Scientist: The target is a STAS/SEC14 domain-containing protein from Rhodobacterales: MLKSASIEQTPTTRPDVFAFRIHGQVTQPDMEALGAYMNEVFDRFDKVSMLLIFDGYEGSETGASSGWESIKSRVRSPAKLDRYAHLGASKATERMVGALGAMLPVEAKGFDRADEDAAWAFVGARPA

The starting minibinder is: MKTKQERIMEAFIEMVKEALEEDEEFSKDADVILPFPIYMVAKSPEEYAELSERVQRILREFRQ

Colleague: Every structure and binding outcome here is computed, not measured.

Scientist: Do A19L, I33N and I38E together make this binder stickier?

Colleague: No, it is predicted to be far less sticky. Binder A19 grazes the target's A92 and M96, I38 grazes its R74, and I33 has no stable partner. The variant cannot be placed reliably. Making two helix isoleucines polar may remove useful hydrophobic surface, but the mutations cannot be judged separately.

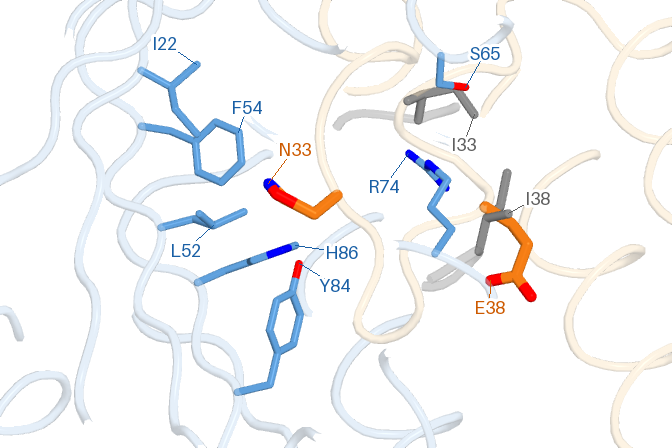
I33N and I38E overlaid on the baseline pose near target L52, F54 and R74, with old side chains gray, new ones orange and target residues blue. These views use one predicted model apiece and draw its polar contacts as dashes; the description keeps to bonds found in a majority of the models.

Scientist: Is binding enhanced by D23L?

Colleague: No, predicted binding is greatly diminished. This binder loop aspartate hydrogen-bonds to the backbone of target A92. Leucine's side chain cannot, which may be why no dependable pose emerges.

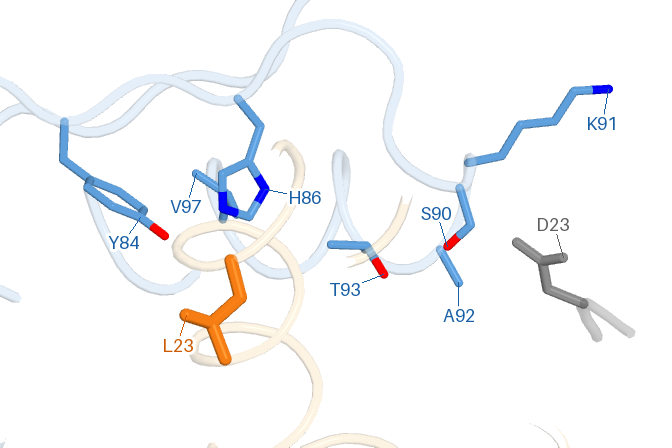
D23L overlaid on the baseline pose near target K91, A92 and T93.

Scientist: Would F26Y with M40S tighten or loosen the grip?

Colleague: Loosen it, the models say, leaving the pose uncertain. In the binder's second helix, F26 rests against target A92 and M96, and M40 against target Y84, L100, V106 and A108. Either new hydroxyl could suit these greasy surroundings poorly, and serine also gives up reach.

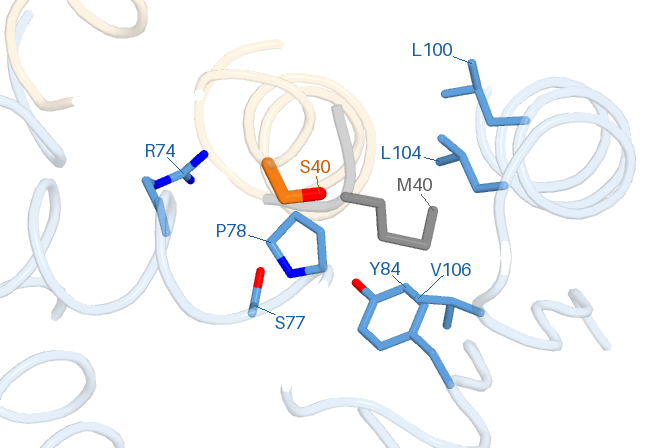
M40S overlaid on the baseline pose near target Y84, L100 and V106.

Scientist: Is S44Y a favourable change?

Colleague: No, it is computed to be strongly unfavourable, with no trustworthy placement. The binder's loop serine only brushes target V75. A ring may not fit there, though so faint a contact explains little.

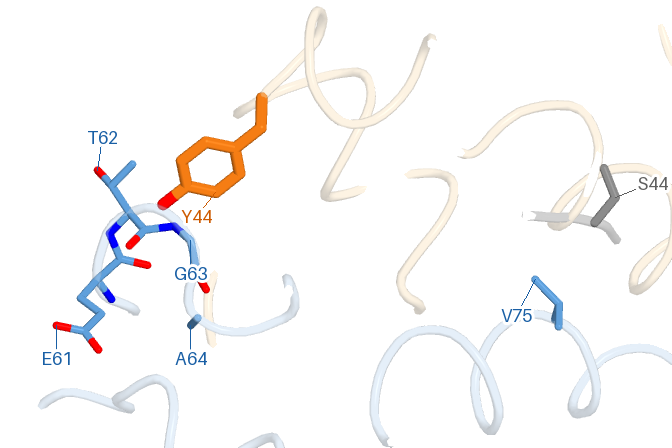
S44Y overlaid on the baseline pose near target A64 and V75.

Scientist: Is P35T bad news for binding?

Colleague: No, predicted binding rises, and this becomes the baseline. The proline in the binder's second helix has no consistent partner, whereas threonine meets target M31 and W68. The pose also shifts: binder D29 gains a backbone hydrogen bond to target Y57, while D23 loses its bond to target A92. The benefit may come from that reseating more than from threonine's chemistry.

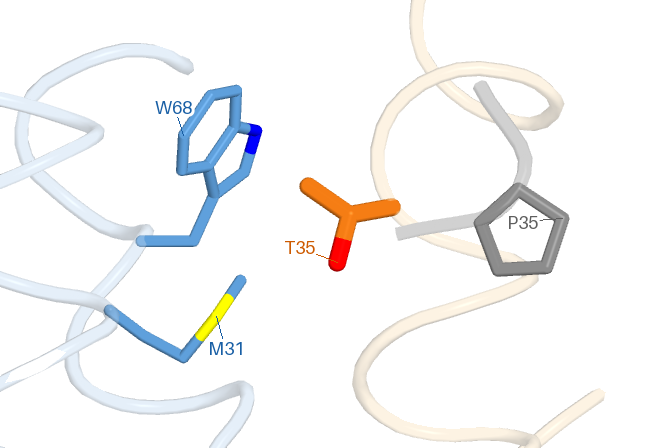
P35T, with both binders overlaid, beside target M31 and W68.

Scientist: Does the I8M, D29L, F36D variant retain less affinity than the baseline?

Colleague: Yes, far less is predicted, and the pose is unresolved. In the baseline, binder I8 touches target M103, D29 meets target Y57, and F36 fills a hydrophobic pocket including target M50, L52 and Y84. Burying a charge there is a likely cost, though it isn't tested alone.

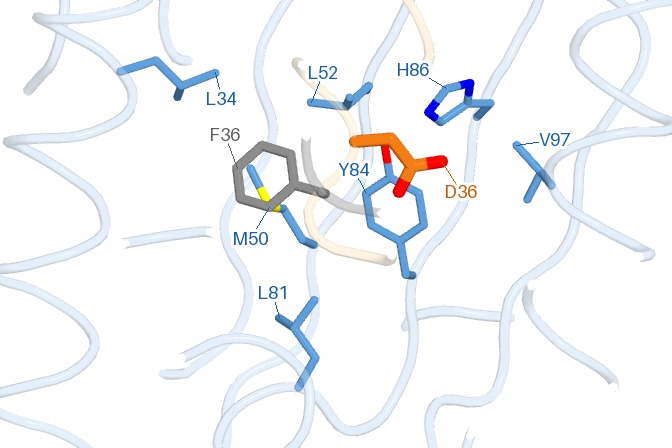
F36D among target L34, M50, L52 and Y84.

Scientist: Do P45G and R63Y make it stickier?

Colleague: No, it is modelled as about equally sticky, so the baseline stays. In the binder's third helix, glycine skims target K72 and V75 just as proline does, and tyrosine loses arginine's faint touch on target T62. Neither position seems to contribute much in this pose.

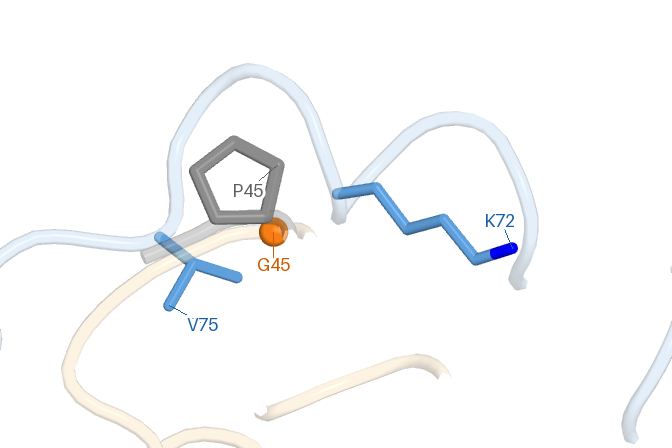
P45G beside target K72 and V75.

Scientist: Is binding enhanced by P37L with Q56I?

Colleague: Yes, it is predicted to be enhanced, and both carry forward. Binder P37 reaches only target L100, while leucine also reaches target Y84, M96 and V97. In the third helix, Q56 just grazes target S65, while isoleucine lies against target W68 and E69. Both add nonpolar contact, and leucine may also steady the helix, so either could be responsible.

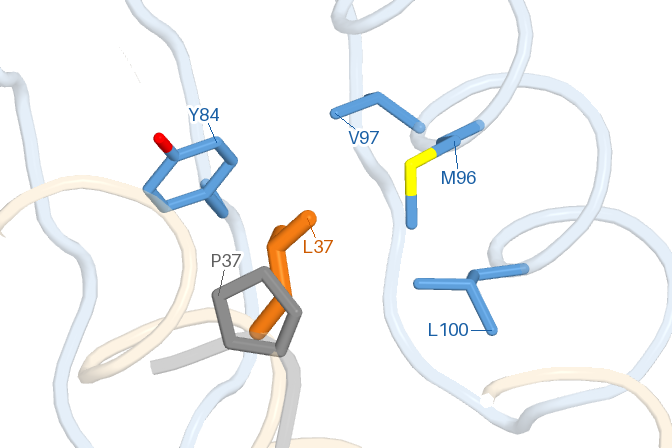
P37L among target Y84, M96, V97 and L100.

Scientist: Would M9E, T35P and F36V tighten or loosen the grip?

Colleague: Tighten it, by prediction, giving a new baseline. Binder position 9 makes no lasting contact either way. The restored proline now sits against target M31 and W68, where threonine's contact had faded, so threonine is evidently dispensable. Valine keeps target M50, L52 and Y84 but gives up target L34 and M38. That pocket seems to accept a smaller hydrophobic group, though no single mutation can claim the gain.

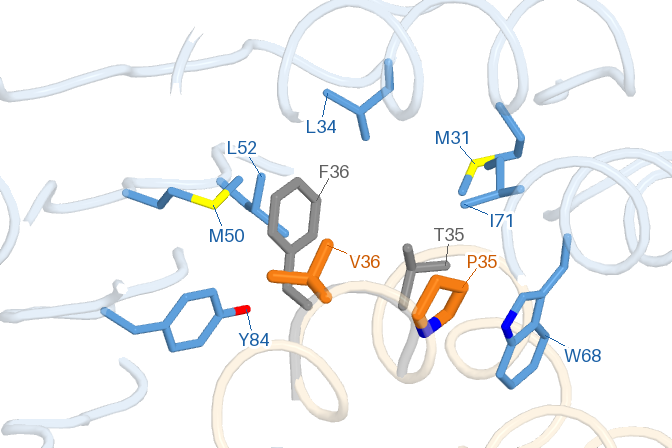
F36V and T35P near target M31, M50, L52, W68 and Y84.

Scientist: Is V16L favourable?

Colleague: It is predicted to be neutral, so valine stays. Leucine, in the binder's first helix, touches target M96 more lightly, but binder F12 and L34 pick up that methionine, perhaps compensating.

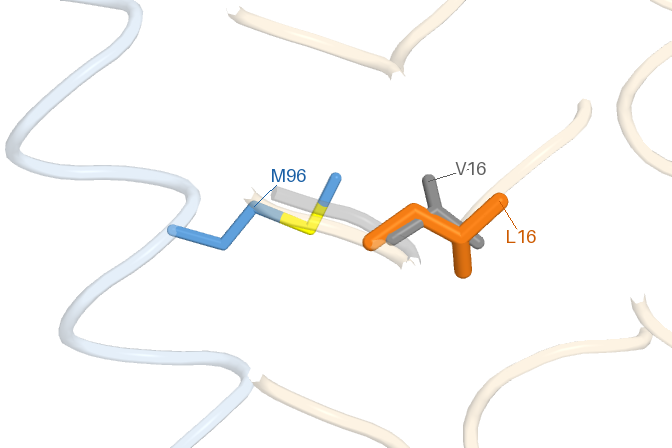
V16L beside target M96.

Scientist: Are E22W, F26W and V41Y bad news?

Colleague: Yes, modelled binding suffers badly. Binder W22 forfeits the salt bridge to target R95, and Y41 trades target L100 for L104. W26 keeps target A92, T93 and M96 and even hydrogen-bonds to T93, yet binder D23 loses its bond to target A92. The lost charge pair and added bulk plausibly outweigh the new bond.

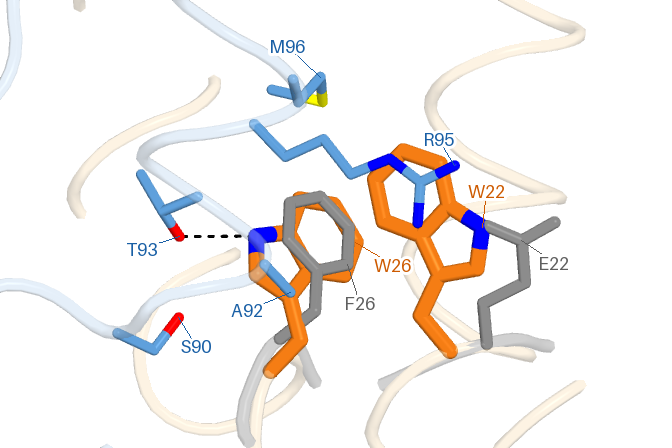
F26W and E22W near target A92, T93, R95 and M96.

Scientist: Does P45F retain less affinity than the baseline?

Colleague: Yes, much less in the prediction. The binder's proline now nestles against the target loop at R76 and P78. Phenylalanine finds no stable partner, and binder P35 and V36 lose target M31 and L52, respectively. Since glycine appeared tolerated in an earlier baseline, I suspect the trouble is bulk.

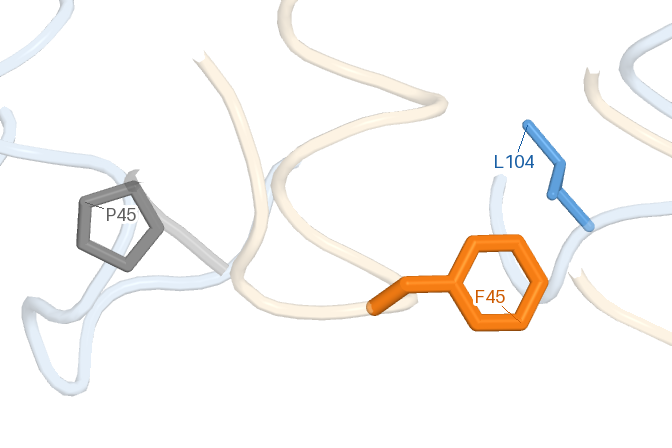
P45F, with both binders overlaid, and target L104.

Scientist: Do F26S, P45W and A49E make it stickier?

Colleague: No, less sticky is the prediction. Binder S26 loses target M96 and only skims target S90, A92 and T93. W45 leaves the target's R76 and P78 for K72 and S73, and E49, like alanine, merely brushes target K72. Losing the ring at 26 and crowding 45 could both matter.

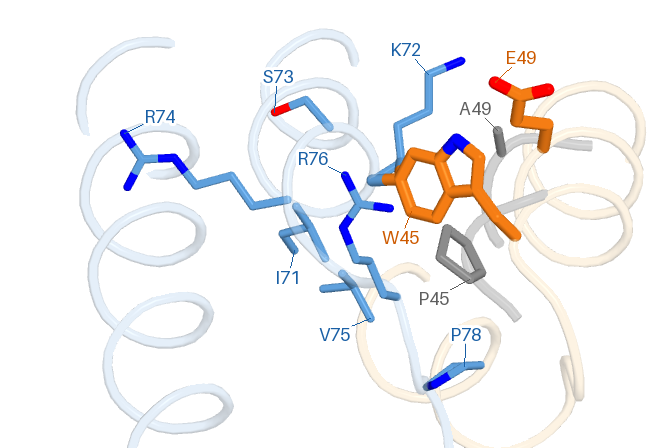
P45W and A49E near target K72, S73, R76 and P78.

Scientist: Is binding enhanced by E22R with I56Y?

Colleague: No, computed binding is diminished. Arginine at binder position 22 puts like charge near target R95, and the salt bridge disappears. Tyrosine at 56 abandons target W68 and E69 for S65. Either loss could account for the decline.

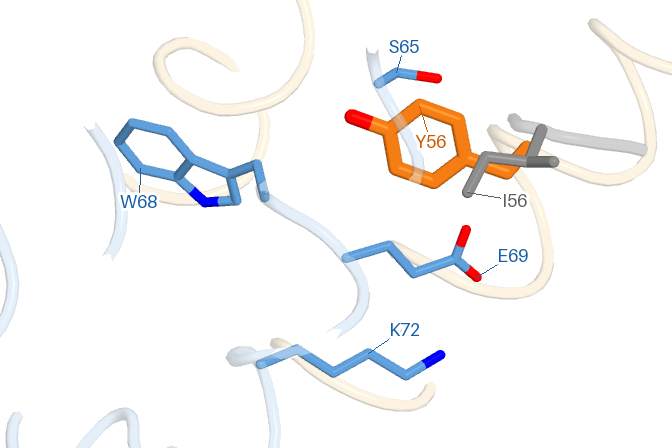
I56Y near target S65, W68 and E69.

Scientist: Would L34M, P35L and Y39W tighten or loosen the grip?

Colleague: Loosen it greatly, in the models. Binder M34 keeps target W68 and adds M96, and L35 keeps target M31 and W68. Binder W39 keeps target M38 and F42, but swaps V75 and L81 for G35 and M50, and loses the backbone hydrogen bond with target A79. The larger ring may displace the backbone, though the other mutations could contribute.

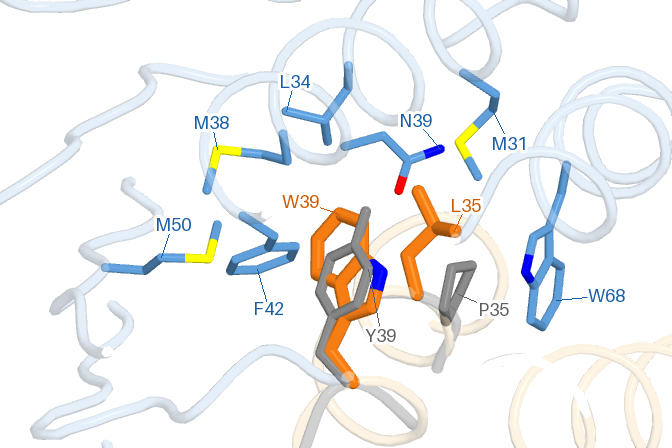
Y39W and P35L near target M31, M38, F42, M50 and W68.

Scientist: Is the combination of M15V, D29V and V55Y favourable?

Colleague: No, it is predicted to be very unfavourable. Shortening binder M15 keeps target M96 but loses A99 and L100. Binder V29 gains target F54 and Y57 but cannot make aspartate's hydrogen bonds to target S90 and T93. Binder Y55 loses valine's hold on target W68. Each gives something up, so the blame cannot be assigned.

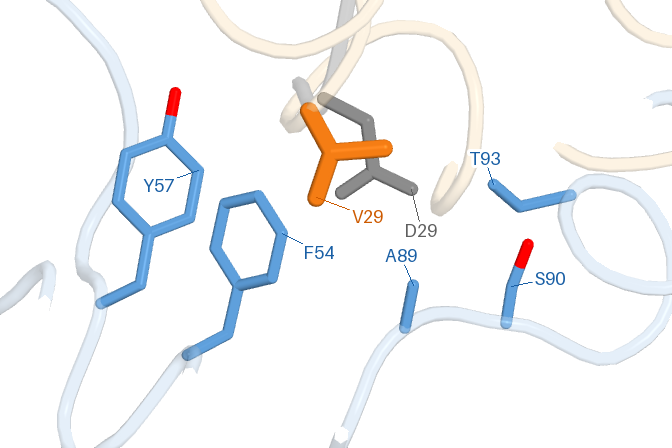
D29V near target F54, Y57, S90 and T93.

Scientist: Is F26L bad news?

Colleague: Yes, predicted binding suffers. Leucine keeps target T93 and M96 but loses A92, and binder D23 loses its hydrogen bond there too. Hydrophobicity alone seems insufficient: the flat ring may help seat the neighbouring loop.

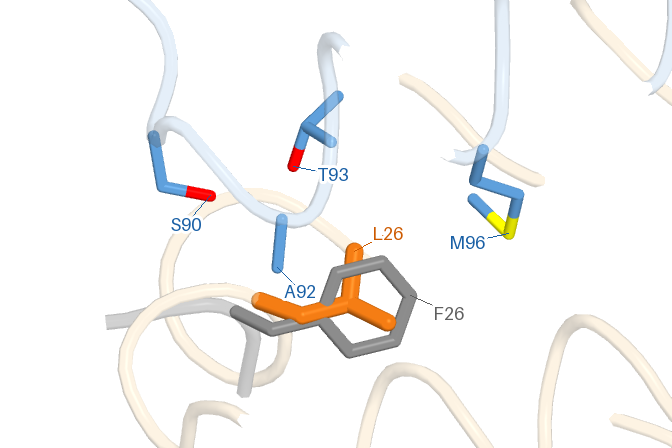
F26L near target A92, T93 and M96.

Scientist: Which design comes out best overall?

Colleague: The one carrying M9E, F36V, P37L and Q56I, with proline restored at 35. Its interface is modelled confidently, and it is predicted to bind far better than the start: MKTKQERIEEAFIEMVKEALEEDEEFSKDADVILPVLIYMVAKSPEEYAELSERVIRILREFRQ

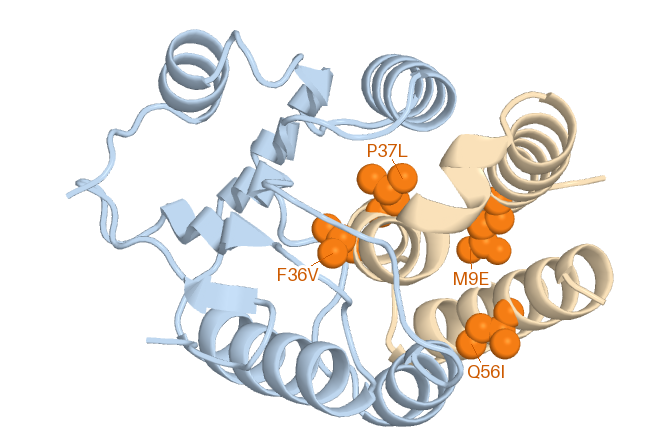
The final complex, with the target pale blue, the binder pale orange and side chains that differ from the start as orange spheres.

Scientist: What does this target want from a binder?

Colleague: The predictions favour a hydrophobic second helix that fits closely. Binder V36, L37 and M40 surround target Y84, Y39 lies against target M38 and F42, and L34, P35 and I38 join the third helix's V55 and I56 around target W68. Binder M15 and F26 cover target M96, with phenylalanine preferred to leucine at 26.

They also favour acidic anchors: binder E22 paired with target R95, D23 bonded to the target's A92 backbone, and D29 bonded to target S90 and T93. Of those, only D23 is tested alone.

They argue against large rings at binder positions 44 and 45 and, less certainly because those mutations come in groups, against charge at 36, a small polar residue at 40, or bigger aromatics at 26, 39, 41, 55 and 56.